The target is an ArnR1-like protein with a winged helix-turn-helix domain, from the TACK group of archaea. The site is mostly helical, with exposed acidic side chains, a pair of neighbouring arginines and an aromatic patch.

Target sequence: MPIVPYNSLPWQALEILRVLHEDFDGRASLADLSGRVNLGGEEGRSKIALTDYYINKYLKGKYVSVELVEKKLYVNITEVGESIARRYSDFMSYEERMPLKKMKKKIKVEKIVGDKS

Starting antibody Fv: VH: QVQLLESGGKLVKPGGSLRLSCAASGFTFSSRKMIWIRQAPGKGLEWISYIYKGGIKKIYADSLMGRFTISRDNAKNSLYLQMNSLRTEDTAVYYCARSNPLRASPFSFSPVFDHWGQGTLVTVSS VL: DIVMTQSPLSLPVTPGEPASISCRSSQSLLDVLGDTFLEWYLQKPGQSPQLLIYLVSNRFSGVPDRFSGSGSGTDFTLKISRVEAEDAGVYYCMQSRYKTYTFGGGTKVEIK

A model of the two together, with the target as the first chain:
């Protein structure tokens, strides 16, 4: 698991926030959102059902709001959700600079320059 | 080494169009948010736009009024700025820059611009 | 867009003396998770800008410790404890707190 800006959320919830932030500018239908995320695929669950599970269990209220518009569910990121998504987006970019062998020792202060190439 | 090289700047007449390019090398281009900034002669820096690594989320300065479009081609390691309906106040050196998130603490990152190109001059004059 | 106001516009300094540059934002740069998104850049004559300070007070790699940043909310300061000739140029604050980013108008540091 990547080191995350808010440690009470599982990586699947963080990934939903990141995709909502990066690909949908903070608002998407549940169907469109679930089509874009990759949450690891639990056996026996549809992508929509899996996405809906993580939204309802971990995100709804504090990090996203859900509204019904013309029989479609829409997911909207909150200010708190956006702040976390922004940090997770940056964390994912930061991790891509790190060699894979170093990911297990994740909580460290890297050089400001990021010149480990 | 990280390198960013802007091109396409030239003299154009008001109302014209121009496409700027930025060629990137020395880093994983597809993993970085990319930025355009401009500087009119004798003036300060003005942020124009950034584009997220997937090329979908794009944000523009309000002053552009929808006249500019940022885009990227991750297969070609290239960033673009399409400028339409050009005005004399668009005369500037245009820089591309990369965002390189810097960690200040375990949960804090800053989207800094750690590498900038040398710029390309756009002159809008009749 | 957020307005970033710098002062002074021009700052002549004798080598070896301190310098102080002020930056003020029209809205708080503090986010709901407690970080303040204020950066400082330097553009030396004839060069592209370079990063000095990020998240108010963190020096970028290679930046001498004579540079320090401070401030909170809407009021920020960049200090140079002992100005050197190589410090000449235009200093810009920038906010990255909001959707659109904004540079300050710049402060030109000149060596007397």
């Amino acid at each position: 698991m990547p080191i995350v800006p808010y440690n009470s959320l599982p990586w699947q919830a963080l990934e939903i926030l990141r995709v909502l932030h990066e690909d949908f500018d903070g608002r998407a239908s549940l169907a469109d959102l679930s089509g874009r995320v990759n949450l690891g695929g639990e056996e026996g669950r549809s992508k929509i059902a899996l996405t809906d599970y993580y939204i309802n269990k971990y995100l709804k209220g504090k990090y996203v709001s859900v509204e019904l518009v013309e029989k479609k569910l829409y997911v909207n990121i909150t200010e708190v959700g956006e702040s976390i998504a922004r940090r997770y987006s940056d964390f994912m970019s930061y991790e891509e600079r790190m060699p894979l062998k170093k990911m297990k020792k994740k909580i460290k202060v890297e050089k400001i320059v990021g010149d480990k190439s | 080494q990280v390198q960013l090289l802007e091109s396409g700047g030239k003299l154009v007449k008001p109302g014209g169009s121009l496409r700027l390019s930025c060629a990137a090398s020395g880093f994983t281009f597809s993993s970085r948010k990319m930025i355009w900034i401009r500087q009119a002669p004798g003036k300060g820096l003005e942020w124009i736009s950034y584009i997220y690594k997937g090329g979908i989320k794009k944000i523009y300065a309000d002053s552009l009024m929808g006249r500019f479009t940022i885009s990227r081609d991750n297969a070609k390691n290239s960033l673009y700025l399409q400028m339409n309906s050009l005005r004399t106040e668009d005369t500037a050196v245009y820089y591309c820059a990369r965002s390189n998130p810097l960690r200040a603490s375990p949960f804090s990152f800053s989207p800094v611009f750690d590498h900038w190109g040398q710029g390309t001059l756009v002159t809008v004059s009749s | 867009d957020i307005v970033m106001t710098q002062s002074p516009l021009s700052l002549p300094v004798t080598p070896g003396e301190p310098a102080s540059i002020s930056c003020r934002s029209s809205q708080s740069l503090l986010d709901v998770l407690g970080d303040t998104f204020l950066e400082w850049y330097l553009q030396k004559p004839g060069q592209s800008p370079q990063l000095l300070i990020y998240l108010v007070s963190n020096r970028f790699s290679g930046v001498p410790d004579r540079f320090s940043g401070s401030g909170s909310g809407t009021d920020f300061t960049l200090k140079i404890s002992r100005v050197e000739a190589e410090d000449a140029g235009v200093y810009y604050c920038m906010q990255s707190r909001y959707k659109t980013y904004t540079f300050g108008g710049g402060t030109k540091v000149e060596i007397k």

All structures here are computer models, and the effects on binding are predicted from them rather than measured. Numbering runs sequentially along each chain. Antibody residues are marked heavy or light, and all others belong to the target. Each mutant is built on the template, the best design so far, and compared with it.

## Heavy 103 and 109, light 37

What happens with heavy R103Q, heavy F109P and light F37L? Predicted binding is weaker. Heavy Phe109 lies against Asp90, Phe91 and Tyr94, whereas proline meets only Arg87. Heavy Gln103 leaves Tyr94, light Leu37 loses Arg86, and the antibody shifts. Smaller side chains probably cover this helix less well.

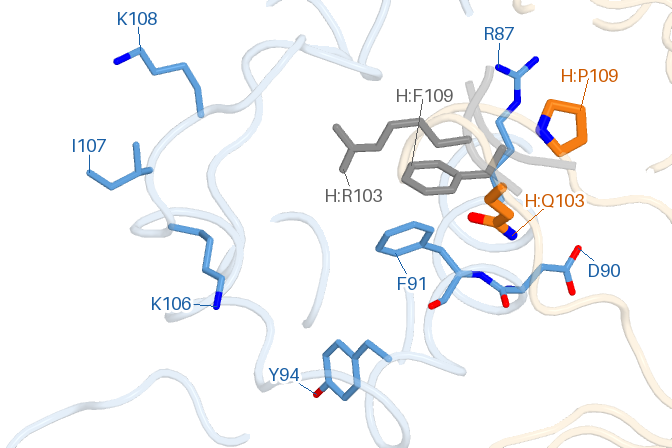
Heavy R103Q and F109P near Arg87, Asp90, Phe91 and Tyr94, with old side chains gray, new ones orange and target residues blue. Only one of the repeated predictions is pictured each time, with dashes for its possible hydrogen bonds; the description keeps to bonds found in a majority of the models.

## Heavy 107, light 31 and 59

How do heavy F107L, light D31M and light R59P fare? The predicted effect is negative. Heavy Leu107 keeps the backbone hydrogen bond to Arg87, and light 59 stays out of contact. Light Met31 rests on Ser83 but cannot replace the aspartate's salt bridge to Arg87, a plausible cost. Heavy Lys53 also loses Glu22.

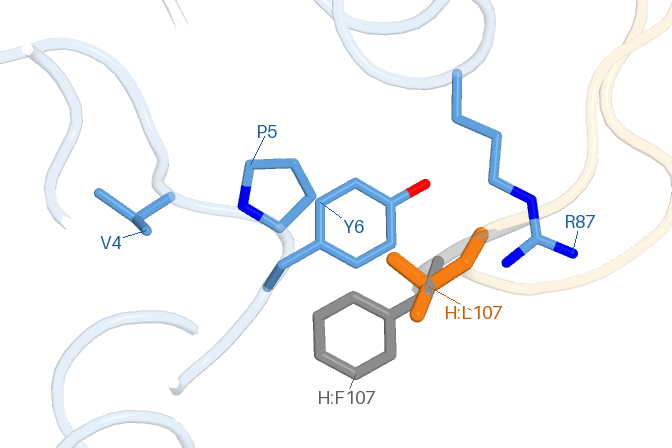
Heavy F107L beside Val4, Pro5, Tyr6 and Arg87.

## Heavy 53 and 103, light 33

What about heavy K53H, heavy R103Q and light L33E? Predicted binding is much weaker. Heavy Lys53 pairs with Glu22 and hydrogen-bonds to Ser89 and Ser93; the shorter, mostly neutral histidine only grazes them. Light Glu33 gives up leucine's packing on Ser83 and Ile84. A new hydrogen bond from heavy Gln103 to Tyr94 apparently cannot compensate.

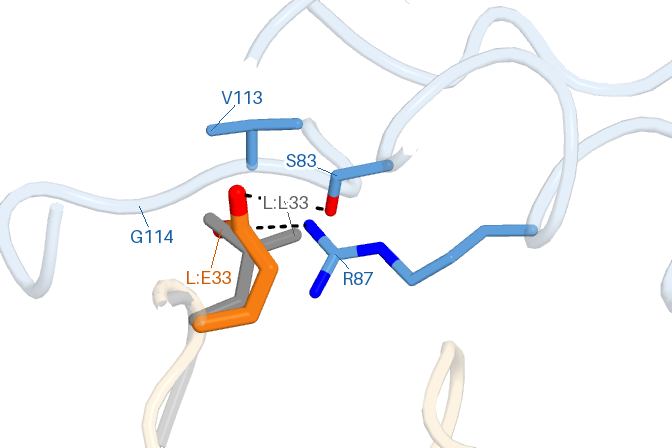
Light L33E near Ser83 and Arg87, with the old antibody overlaid on the new pose.

## Heavy 107 and 109, light 31

Do heavy F107N, heavy F109Y and light D31A help? No, the predicted effect is strongly negative. Light Ala31 has no charge to offer Arg87, and heavy Asn107 keeps only its backbone bond. Heavy Tyr109 retains Phe91 but leaves Asp90 and Tyr94 as the pose moves, so even an added hydroxyl may fit poorly here.

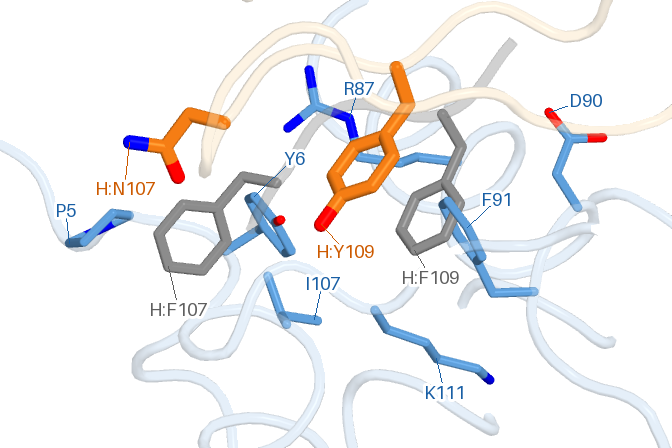
Heavy F109Y and F107N near Tyr6, Arg87, Asp90 and Phe91.

## Heavy 31 and 57, light 96

What do heavy S31N, heavy K57R and light S96T do? They make predicted binding stronger, and this mutant becomes the template. Heavy Asn31 adds a hydrogen bond to the Met92 backbone, and light Thr96 bonds to Arg86 through its side chain as well as its backbone. Heavy Arg57 keeps His21 and Asp25, though not Glu82. The added hydrogen bonds may explain the gain, but no mutation is tested alone.

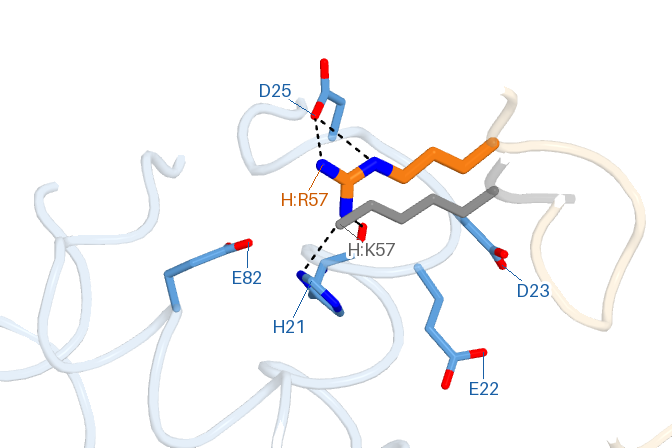
Heavy K57R among His21, Glu22, Asp23, Asp25 and Glu82.

## Heavy 32 and 109

Where do heavy R32K and F109A lead? They lead to much weaker predicted binding. Heavy Lys32 loses the arginine's hydrogen bond to the Ser93 backbone. Heavy Ala109 touches Phe91 but no longer Asp90 or Tyr94. The antibody shifts again, suggesting that the phenylalanine ring helps seat it.

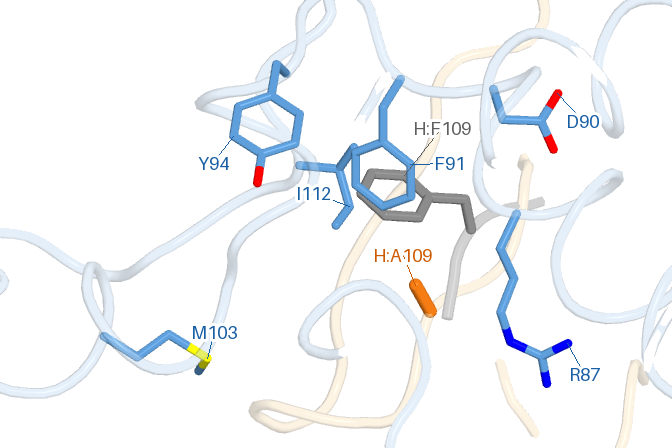
Heavy F109A facing Asp90, Phe91 and Tyr94.

## Heavy 107, light 32 and 96

How does the template take heavy F107Q, light V32F and light T96Y? Predicted binding weakens. Heavy Gln107 only brushes Tyr6 and Arg87, both of which phenylalanine engages. Light Phe32 keeps Val80 but loses Glu79, and light Tyr96 lacks threonine's side-chain bond to Arg86, perhaps because its hydroxyl sits too far out.

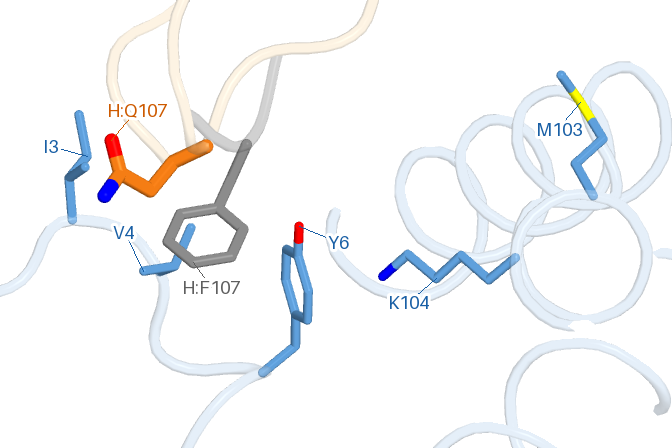
Heavy F107Q near Ile3, Val4 and Tyr6.

## Heavy 56 and 108, light 96

What follows from heavy I56E, heavy S108H and light T96I? The predicted effect is negative. Heavy Glu56 gains a salt bridge to Arg36, but puts a negative charge beside Asp23, where isoleucine simply packs. Light Ile96 has no hydroxyl for Arg86, and heavy His108 hardly reaches the target. Repulsion and lost hydrogen bonds may outweigh the new pairing.

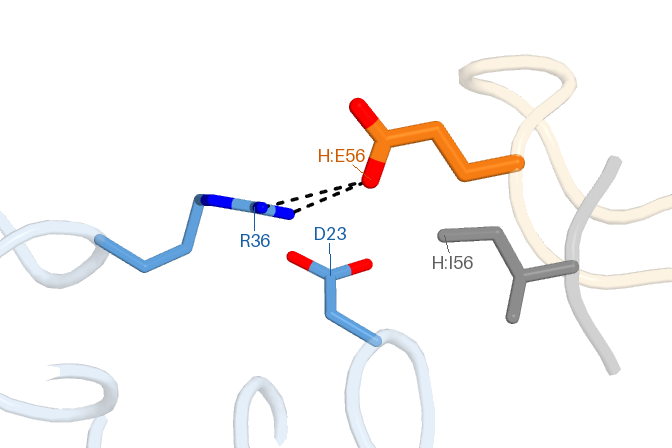
Heavy I56E with Asp23 and Arg36.

## Heavy 31 and 52, light 33

What comes of heavy N31E, heavy Y52D and light L33F? Predicted binding is far weaker, and the model finds no reliable placement, so the new contacts are unknown. In the template, heavy Asn31 bonds to Met92 and Ser93, light Leu33 packs around Ile84, and heavy Tyr52 meets His21 and Glu22. An aspartate beside Glu22 could well be repelled.

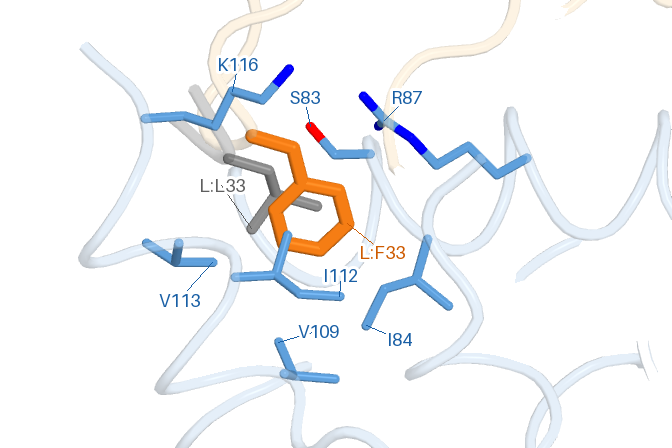
Light L33F near Ser83, Ile84 and Arg87.

## Heavy 56, light 37

What is the effect of heavy I56R with light F37Y? It is predicted to be positive, and both mutations join the template. Heavy Arg56 keeps isoleucine's contact with Asp23 and extends to Arg36, despite their like charges. Light Tyr37 lies against Arg86 as phenylalanine does. Set beside the glutamate result, this hints that the acidic surroundings matter more than Arg36.

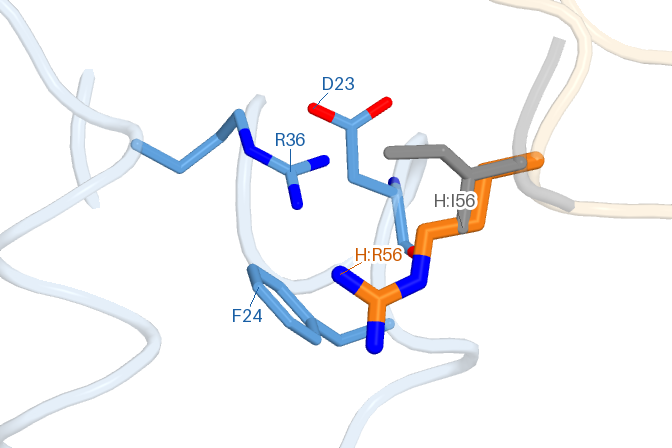
Heavy I56R near Asp23, Phe24 and Arg36.

## Heavy 107, light 37 and 96

How do heavy F107S, light Y37R and light T96Y compare? Their predicted binding is weaker. Light Arg37 loses Arg86, as might be expected of like charges, and light Tyr96 no longer hydrogen-bonds to it. Heavy Ser107 still touches Val113 but drops the backbone bond to Arg87, which also loses light Asp31.

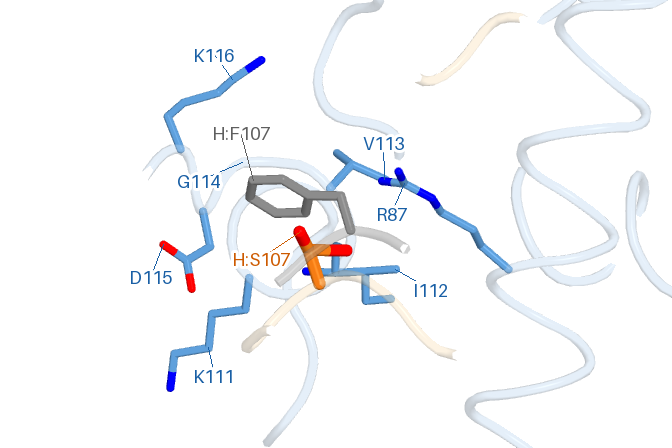
Heavy F107S near Arg87 and Val113.

## Heavy 103 and 109

What do heavy R103L and F109H bring? The predicted effect is sharply negative. Heavy Leu103 packs on Tyr94 as arginine does, but heavy His109 trades Asp90, Phe91 and Tyr94 for Arg87. That makes the smaller, more polar ring the likelier cause.

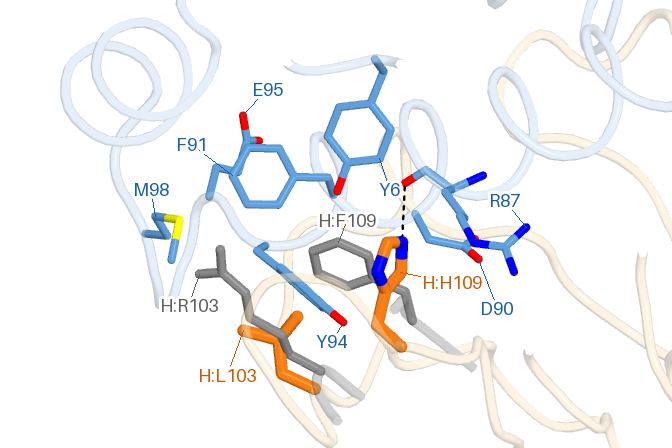
Heavy F109H and R103L around Arg87, Asp90, Phe91 and Tyr94.

## Heavy 52 and 113, light 33

What happens with heavy Y52F, heavy F113L and light L33F? Predicted binding strengthens, and all three are carried forward. Heavy Phe52 gives up the hydrogen bond to His21 but still packs on His21 and Glu22. Light Phe33 adds Val80 to leucine's contacts with Ser83, Ile84 and Arg87, so it can be accommodated despite the earlier mutant containing it. Heavy 113 makes no lasting contact before or after.

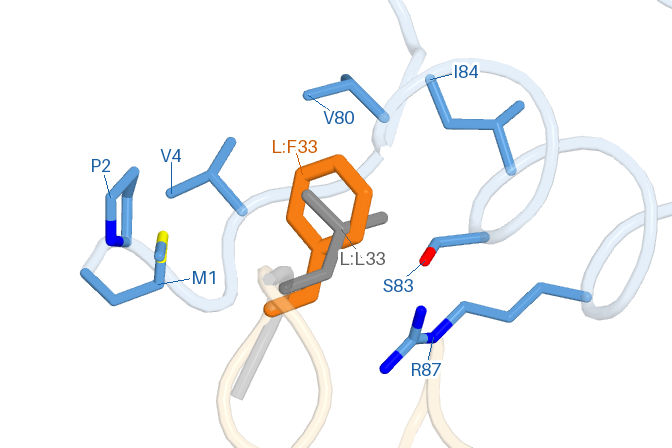
Light L33F against Val80, Ser83, Ile84 and Arg87.

## Light 31 and 33

How about light D31N and F33K? Predicted binding becomes much weaker, with no trustworthy pose. Asparagine removes the charge that pairs with Arg87, while lysine replaces a ring lying on Val80 and Ile84 with a positive charge near that same arginine. Either could be responsible.

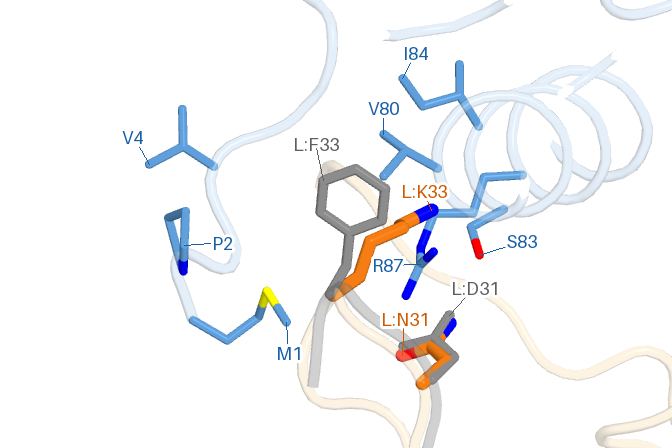
Light F33K and D31N near Val80, Ile84 and Arg87, with the mutant overlaid on the template's pose.

## Heavy 103, light 37

What changes with heavy R103K and light Y37D? The predicted effect is negative. Heavy Lys103 keeps Tyr94, and light Asp37 swaps packing on Arg86 for a salt bridge. However, light Thr96 loses its hydrogen bonds to Arg86, and light Phe33 loses Val80. An aromatic face seems to suit this arginine better than an opposite charge.

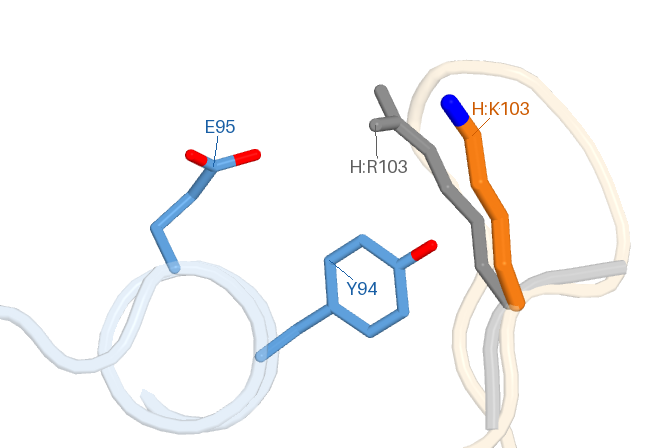
Heavy R103K beside Tyr94 and Glu95.

## Heavy 52, light 33

What if heavy F52Y and light F33L restore the original residues? Predicted binding is about unchanged, and the template stays. Heavy Tyr52 regains its bond to His21, while light Leu33 loses Val80. Since heavy F113L remains, it may account for the earlier gain, though its lack of target contacts leaves the reason unclear.

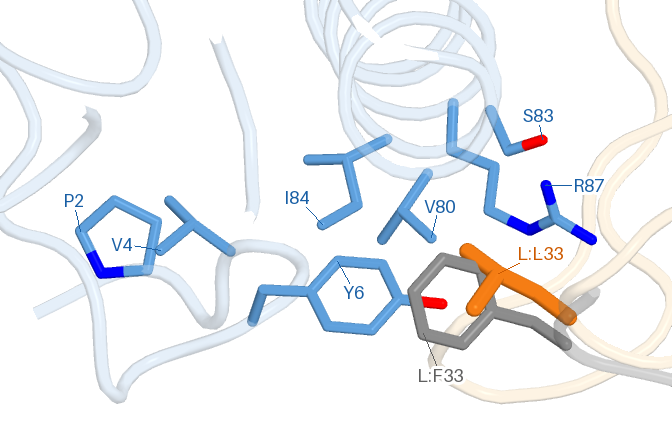
Light F33L near Val80, Ser83, Ile84 and Arg87.

## Heavy 32 and 57, light 32

What results from heavy R32N, heavy R57Y and light V32F? Predicted binding is far weaker, and no dependable pose emerges. In the template, heavy Arg32 pairs with Glu96, and heavy Arg57 with Asp25 and Glu82. Neutral replacements cannot form these salt bridges, and light Phe32 may also be too bulky for valine's place by Glu79 and Val80.

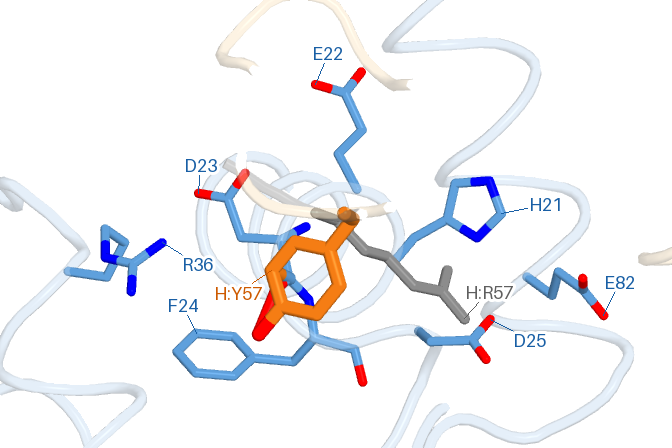
Heavy R57Y among His21, Glu22, Asp23, Asp25 and Glu82.

## The resulting design

The best design carries heavy S31N, Y52F, I56R, K57R and F113L, with light L33F, F37Y and S96T. Its predicted binding is much stronger than the starting antibody's, and its interface is modelled with confidence.

Final sequence: VH: QVQLLESGGKLVKPGGSLRLSCAASGFTFSNRKMIWIRQAPGKGLEWISYIFKGGRRKIYADSLMGRFTISRDNAKNSLYLQMNSLRTEDTAVYYCARSNPLRASPFSFSPVLDHWGQGTLVTVSS VL: DIVMTQSPLSLPVTPGEPASISCRSSQSLLDVFGDTYLEWYLQKPGQSPQLLIYLVSNRFSGVPDRFSGSGSGTDFTLKISRVEAEDAGVYYCMQTRYKTYTFGGGTKVEIK

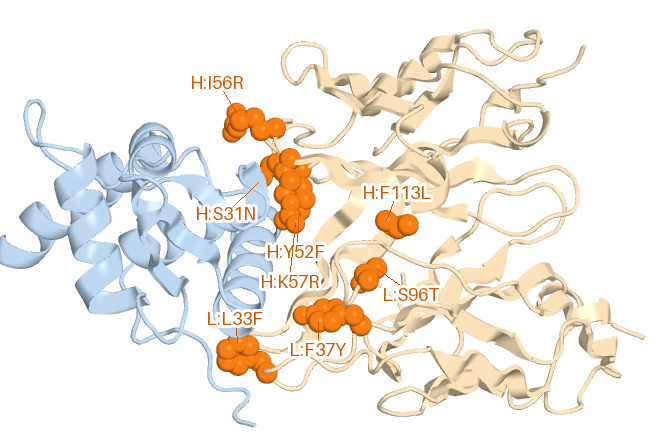
The final complex, with the target pale blue, the antibody pale orange and mutated side chains as orange spheres.

So what does this target want? With mutations tested in groups, the answer is an inference. The predictions favor long, positive side chains at heavy 53, 56 and 57, facing Glu22, Asp23, Asp25 and Glu82, and arginine at heavy 32 near Glu96. They favor phenylalanine at heavy 109 on Asp90, Phe91 and Tyr94, and at heavy 107 beside it, with asparagine at heavy 31 bonding to Met92 and Ser93. Heavy 52 takes tyrosine or phenylalanine.

On the light chain, they favor aspartate at 31 for Arg87, leucine or phenylalanine at 33 over Ile84, and an aromatic ring at 37 with threonine at 96 for Arg86. They disfavor acids facing the acidic patch, charges at light 33 or 37, bulk at light 32 or 96, and smaller or more polar replacements for heavy Phe107 and Phe109.